The target was the bacterial YcfA-like protein.

Target sequence: MPSVKKILEKIERNPKNVKFHELAKVCEHYFGLPRQRGSHLIYQTPWPGDPRVNIQNKNGMAKPYQVRKALEAIKKKEEMDDDRP

Starting nanobody sequence: QLQLVETGGGLVKPGGSLRLSCVVSGFRVSTSSLAWVRQAPGKELEWVSSIRGYFGLIYYEDSVKGRFTISTDNAKNTLYLQMSSLKPEDTAVYYCARGRGYDFRDISYFDHWGQGTQVTVSS

Predicted complex (target, then binder):
Amino acid sequence: MPSVKKILEKIERNPKNVKFHELAKVCEHYFGLPRQRGSHLIYQTPWPGDPRVNIQNKNGMAKPYQVRKALEAIKKKEEMDDDRP
Amino acid sequence: QLQLVETGGGLVKPGGSLRLSCVVSGFRVSTSSLAWVRQAPGKELEWVSSIRGYFGLIYYEDSVKGRFTISTDNAKNTLYLQMSSLKPEDTAVYYCARGRGYDFRDISYFDHWGQGTQVTVSS
């Protein structure tokens, strides 16, 4: 199993060609277990509003705009988690 | 007040080495998306390298891979670019910048920039 770090690097290099399960694994690492509503996985963020993390399985692939929103959220989450021992 | 200040530029002969520094204040380098961008005379801005996030993911433009090394010093809140095997085509003003967009190399989403430091590679 590739690490979250390795998957995240792959996603950042090519956000237009991302497998759904890869995005889900990275989102789970940052935001915990999602709620499922139909074909959507909805992850909670520690802030109100945007960016939101809602991803949809489209024939095994993630939608590019949802990948971009997930990457924005991950970046925001990392910035909120300042230098911790 | 966010501030980025580059130092370490200068004149160096082809094949030489130089280390650029970017001292950051107002935010932490350790969790930020930071980049080096250069502009040769009469040319467009060219993304060079980025380092970002919790994992410290590192990216390089193809022409500098194996010659340049990006790094940070969290205690000094400083970003570095170690340049080696320098070529005349590396001559440029080098800027450090903070990226805010999802794409680590898309300079249109860089929101804070330093003033730049000149690197000249010449015989």

All structures and binding changes described here were computational predictions, not experimental observations.

The first mutant carried Arg52→Tyr in the binder's CDR2 (numbering runs sequentially along each chain). Arg52 had rested against target Glu12 and formed salt bridges with both Glu12 and Glu78. In the predictions, the change appeared to compromise binding, so the starting design remained the parent, the best design so far. The mutant could not be placed reliably on the target. A neutral tyrosine probably could not replace a positive charge shared between two carboxylates.

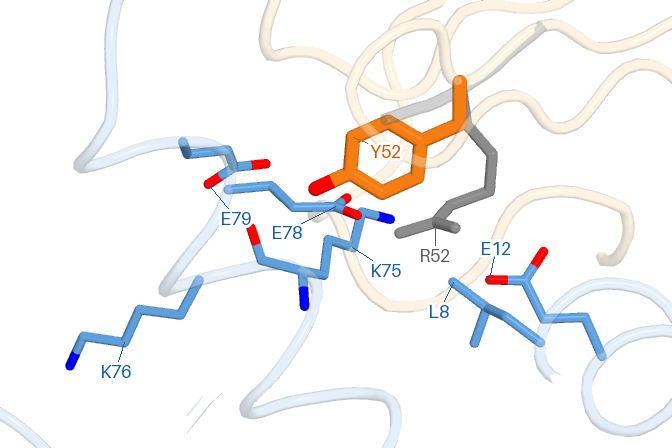
Arg52→Tyr is overlaid on the parent's pose, with the old side chain gray, the new one orange, and target residues including Glu12 and Glu78 blue. The close-ups each come from a single predicted structure, whose polar contacts are dashed; some don't hold up in repeat predictions, and the text doesn't count them.

Arg52→Thr exchanged the same salt-bridging arginine for a small polar residue. With this change, binding was expected to decrease relative to the parent. No dependable pose emerged. Since a large and a small neutral residue both fell short, the missing charge was the likeliest common cause.

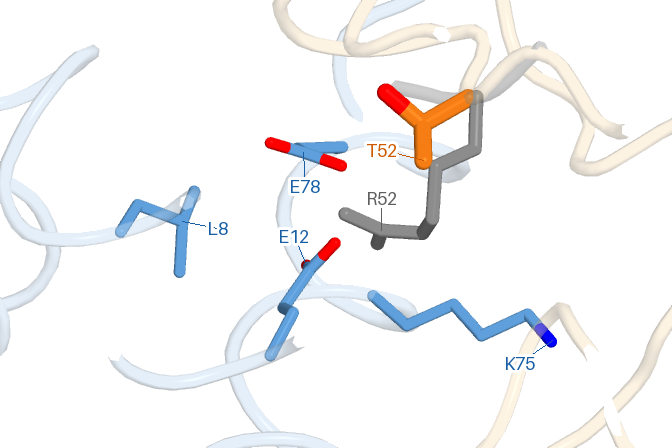
Arg52→Thr is overlaid on the parent's pose near target Leu8, Glu12, Lys75 and Glu78.

In CDR3, Gly101→Glu altered a residue whose backbone hydrogen-bonded to target Lys75. The model estimated that this diminished binding, and it left the arrangement of the complex uncertain. An acid near a lysine can look attractive, but glycine permits close approaches and backbone shapes that other residues resist, and the hydrogen bond may have depended on those.

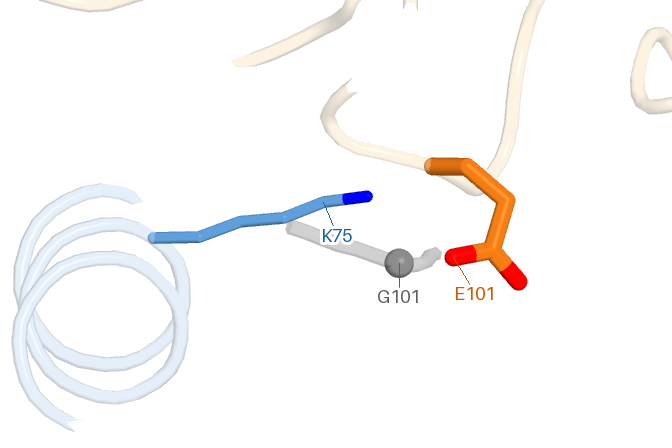
Gly101→Glu is shown with target Lys75.

Gly99→Leu added a branched hydrocarbon at another CDR3 glycine whose backbone bonded to target Lys75. The predicted verdict was an impaired binder. There was no trustworthy structure to inspect, though a greasy side chain was plausibly a poor neighbor for the lysine's charged tip.

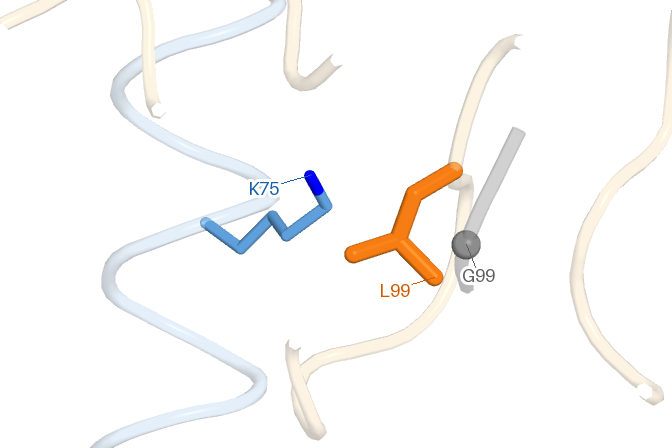
Gly99→Leu is shown with target Lys75.

Phe104→Trp enlarged a CDR3 ring that lay against target Glu12. Relative to the parent, the change seemed to disfavor complex formation in the model. The new ring's contacts could not be established, but the indole may have been too bulky for the space that phenylalanine occupied.

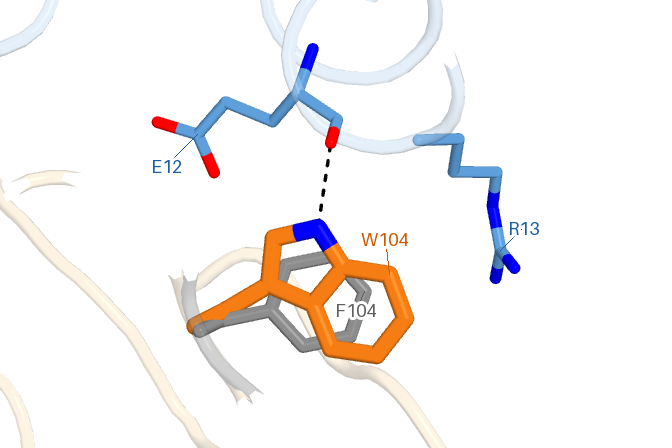
Phe104→Trp is shown beside target Glu12 and Arg13.

Phe104→Val put a short, branched side chain in place of that same ring on target Glu12. According to the calculation, this appeared to weaken binding. The binding geometry was again unresolved. Valine kept the hydrophobic character but probably lacked the reach and flat face needed to cover the glutamate's methylene groups.

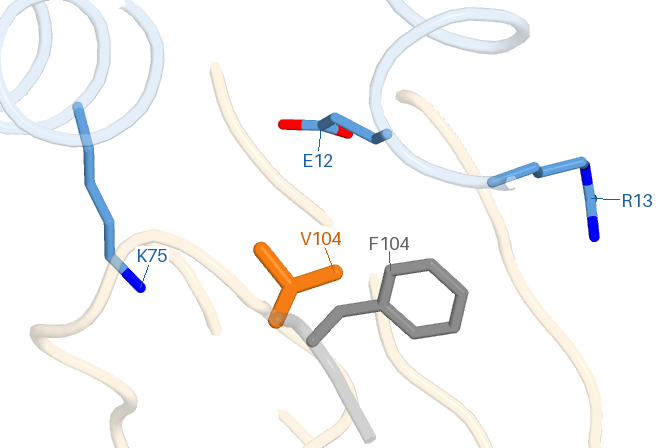
Phe104→Val is shown with target Glu12, Arg13 and Lys75.

Back in CDR2, Phe55→Asp replaced a ring nestled against Val4, Lys5 and Leu8 of a target helix. Binding was expected to fall below that of the parent, and the model settled on no reliable complex. Although target Lys5 offered a possible charge partner, the patch was largely nonpolar, and burying a carboxylate there would likely have cost more than it returned.

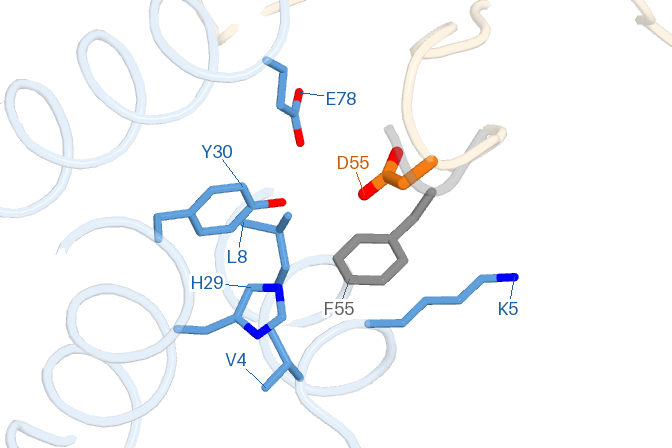
Phe55→Asp is overlaid on the parent's pose among target residues including Val4, Lys5 and Leu8.

Leu57→Ile moved the branch point of a CDR2 side chain that touched target Lys5, Leu8 and Glu9. The model estimated that this greatly boosted binding, and the mutant became the parent.

Ile57 kept the same partners, but contacts shifted elsewhere. Binder Ser33 now packed against target Lys75, binder Tyr54 against target Tyr30, and binder Arg100 against target Glu79. A like-charge approach between binder Lys65 and target Arg13 disappeared, as did the backbone hydrogen bond from binder Gly99 to target Lys75. Isoleucine branches closer to the backbone and has fewer comfortable conformations, so it may have helped seat the whole binder more snugly.

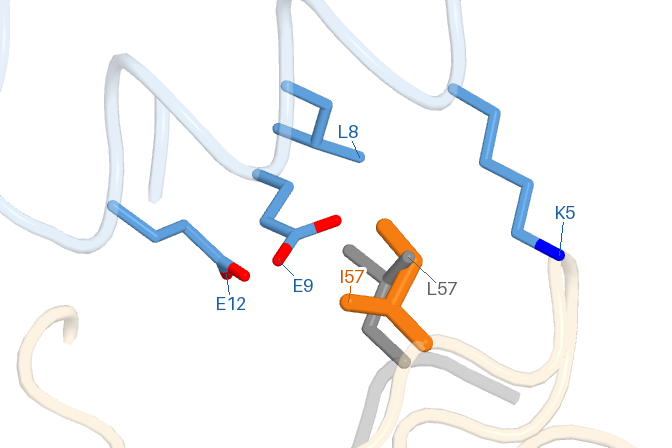
Leu57→Ile is shown with target Lys5, Leu8, Glu9 and Glu12.

Phe104→Trp was then tried on the Ile57 parent, where the phenyl ring still leaned on target Glu12. The computed verdict was a severely impaired binder. No credible pose was found, suggesting that Ile57 had done nothing to make room for a larger ring here.

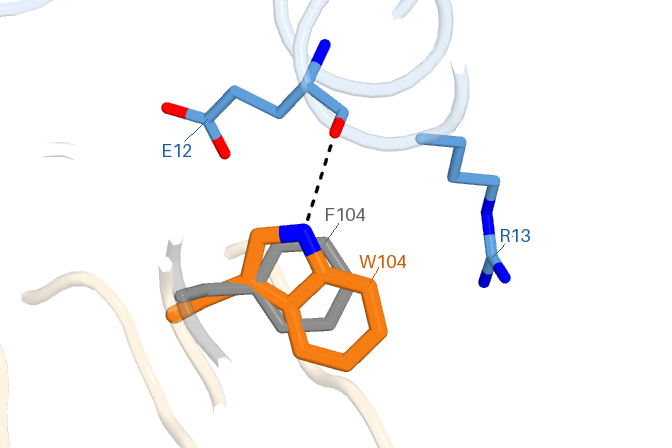
Phe104→Trp is shown in the Ile57 background beside target Glu12 and Arg13.

Phe55→Trp enlarged the ring that covered target Val4, Lys5 and Leu8, at a position that in this parent also made a backbone hydrogen bond to Lys5. Relative to the parent, the change was predicted to favor complex formation, and it was carried forward with Ile57.

Trp55 retained the contacts with target Val4 and Lys5, including the backbone bond, traded Leu8 for His29, and hydrogen-bonded to Tyr30. Binder Tyr54 meanwhile lost its packing against that tyrosine. Tryptophan offers a broad nonpolar face plus a ring NH, a combination that probably suited a hydrophobic patch with a polar rim.

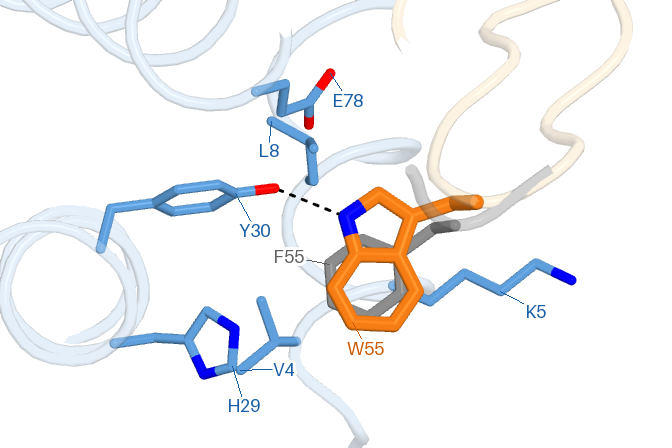
Phe55→Trp is shown among target residues including Val4, Lys5, His29 and Tyr30.

Ile58→Glu introduced an acid at a CDR2 position that only grazed target Arg13. In the predictions, it appeared to be neutral, and it was not kept. Glu58 had equally little contact with the arginine, although binder Tyr59 gained packing against target Glu12. The position was presumably too peripheral to form a useful salt bridge.

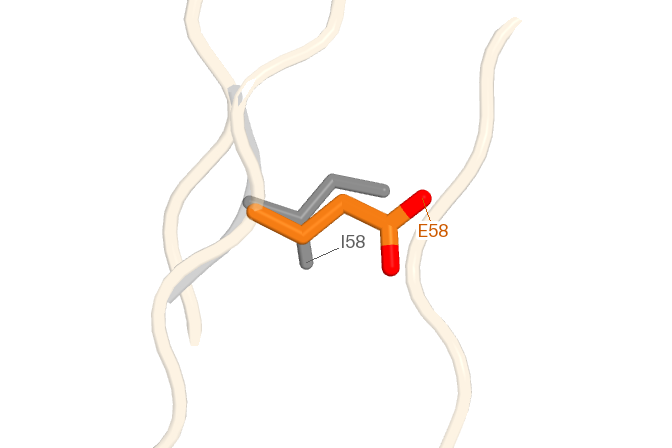
Ile58→Glu is shown with no target residue near enough to be drawn.

In CDR1, Ser30→Leu changed a residue with no consistent target partner. Binding was expected to decrease relative to the parent. Leu30 did reach target Arg84, so the contacts did not explain the decline.

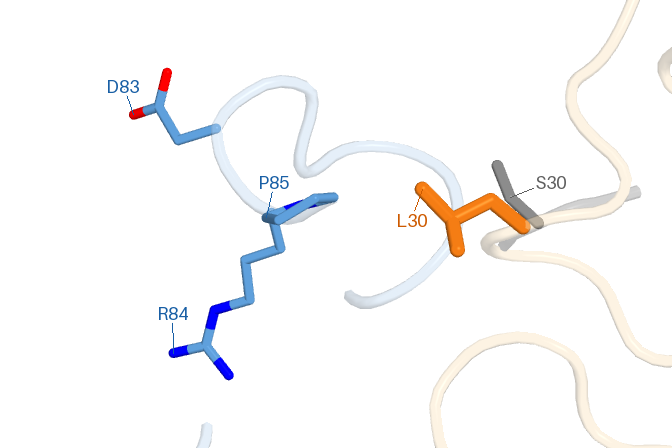
Ser30→Leu is shown near target Asp83, Arg84 and Pro85.

Ile57→Gln placed a polar amide where isoleucine sat against target Lys5, Leu8 and Glu9. The model estimated that this sharply diminished binding, and it could not position the mutant with any certainty. Despite the two charged neighbors, the surface that mattered was probably Leu8 and the hydrocarbon stems of Lys5 and Glu9, better matched by a compact nonpolar residue.

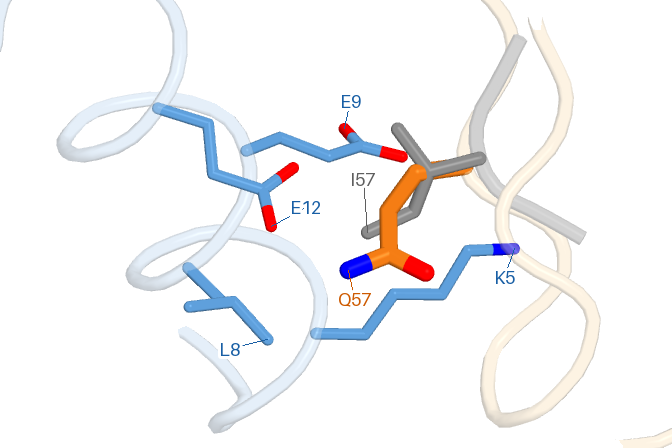
Ile57→Gln is shown with target Lys5, Leu8, Glu9 and Glu12.

Gly99→Asn changed a CDR3 glycine that by now only brushed target Lys75. The predicted verdict was an improved binder, and Asn99 joined Trp55 and Ile57 in the parent.

The backbone hydrogen bond to target Lys75 returned, and binder Tyr59 gained packing against target Glu12. That packing had also appeared with Ile58→Glu without benefit, which made the hydrogen bond the likelier contributor. Asparagine tolerates some glycine-like backbone shapes and is polar, so it may have steadied the loop where leucine had not, although leucine was tested on a different parent.

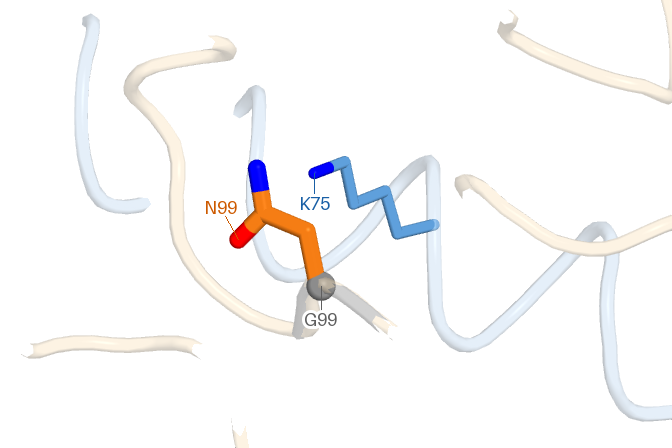
Gly99→Asn is shown with target Lys75.

Phe104→Ile substituted an aliphatic side chain for the ring on target Glu12. Compared with the parent, this seemed to disfavor the modelled complex. Ile104 still contacted the glutamate, but binder Ile57 lost its contact with target Leu8. The ring's particular shape may therefore have helped align other parts of the interface.

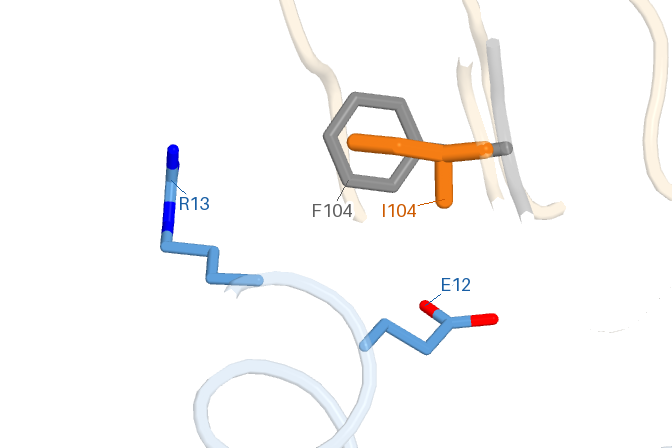
Phe104→Ile is shown beside target Glu12 and Arg13.

Arg100→Tyr replaced a CDR3 arginine that lay along target Glu79 and formed a salt bridge with it. By the calculation, the change appeared to compromise binding. Tyr100 made only a glancing contact with target Lys75. Packing was also lost between binder Arg52 and target Lys75, and between binder Tyr102 and target Pro15. The charge pair had probably anchored the surrounding loop.

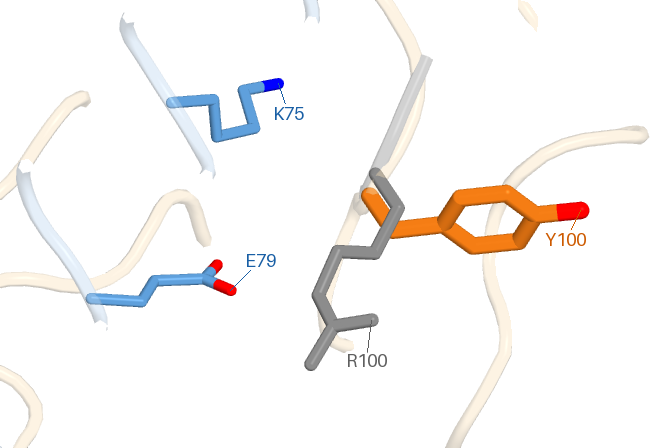
Arg100→Tyr is shown with target Lys75 and Glu79.

Tyr102→Trp widened a CDR3 ring that rested on target Pro15, Arg68 and Leu71. Binding was expected to stay level with the parent, so tyrosine was retained. Trp102 touched the same residues, suggesting that this patch accepted either aromatic face and gained little from extra size.

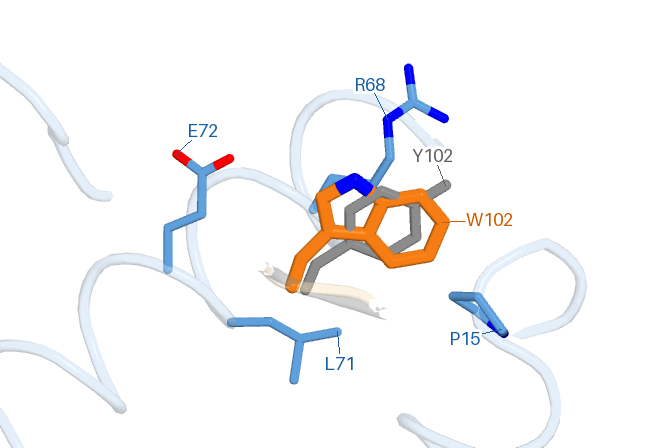
Tyr102→Trp is shown with target Pro15, Arg68, Leu71 and Glu72.

Phe104→Lys put a positive charge in place of the ring next to target Glu12. The model estimated that this greatly diminished binding. Lys104 scarcely met the glutamate and formed no salt bridge, while binder Ile57 and Tyr59 lost their packing against target Leu8 and Glu12, respectively. Target Glu12 was already paired with binder Arg52, so a firm nonpolar face was probably worth more here than another flexible cation.

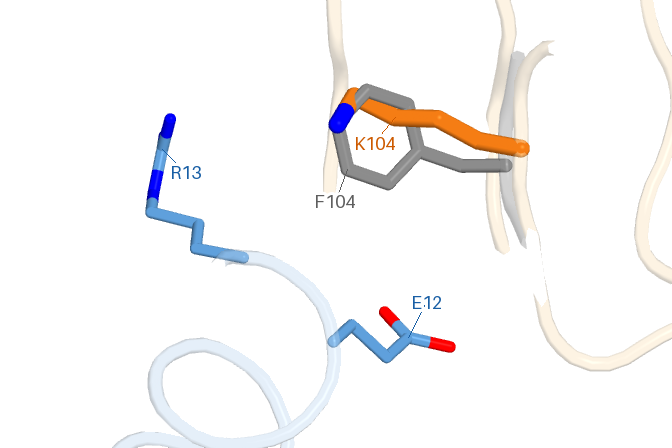
Phe104→Lys is shown beside target Glu12 and Arg13.

The best design in the series combined Phe55→Trp, Leu57→Ile and Gly99→Asn. It was predicted to bind far better than the start, and its interface was modelled with confidence.

Final nanobody sequence: QLQLVETGGGLVKPGGSLRLSCVVSGFRVSTSSLAWVRQAPGKELEWVSSIRGYWGIIYYEDSVKGRFTISTDNAKNTLYLQMSSLKPEDTAVYYCARNRGYDFRDISYFDHWGQGTQVTVSS

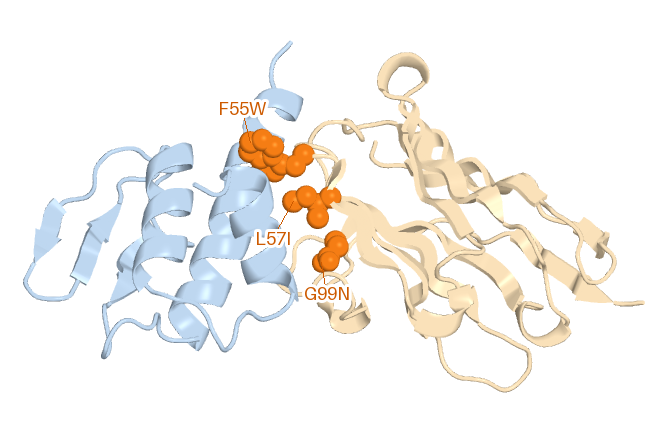
The whole final complex is shown with the target pale blue, the binder pale orange, and the side chains of binder Trp55, Ile57 and Asn99 as orange spheres.

Against this mostly helical site, the predictions favored closely fitted nonpolar side chains alongside specific charge pairs. In the binder's CDR2, that meant isoleucine at 57 against target Lys5, Leu8 and Glu9, and tryptophan at 55 to cover target Val4 and Lys5 while hydrogen-bonding to Tyr30. Arginine was preferred at binder position 52 for target Glu12 and Glu78, and at 100 for target Glu79. The rest of CDR3 did best with Asn99 and Gly101 presenting their backbones to target Lys75, tyrosine or tryptophan at 102, and phenylalanine at 104. Binder Arg28, Ser33, Tyr54 and Tyr59 also made contacts in the final model, but were never varied.

The predictions disfavored neutral replacements for Arg52 or Arg100, an acid at 55 or 101, glutamine at 57, leucine at 30 or 99, and every substitute tried for Phe104. None of the charges introduced near an oppositely charged target residue improved predicted binding, whereas the largest predicted gain came from a small adjustment of hydrophobic shape.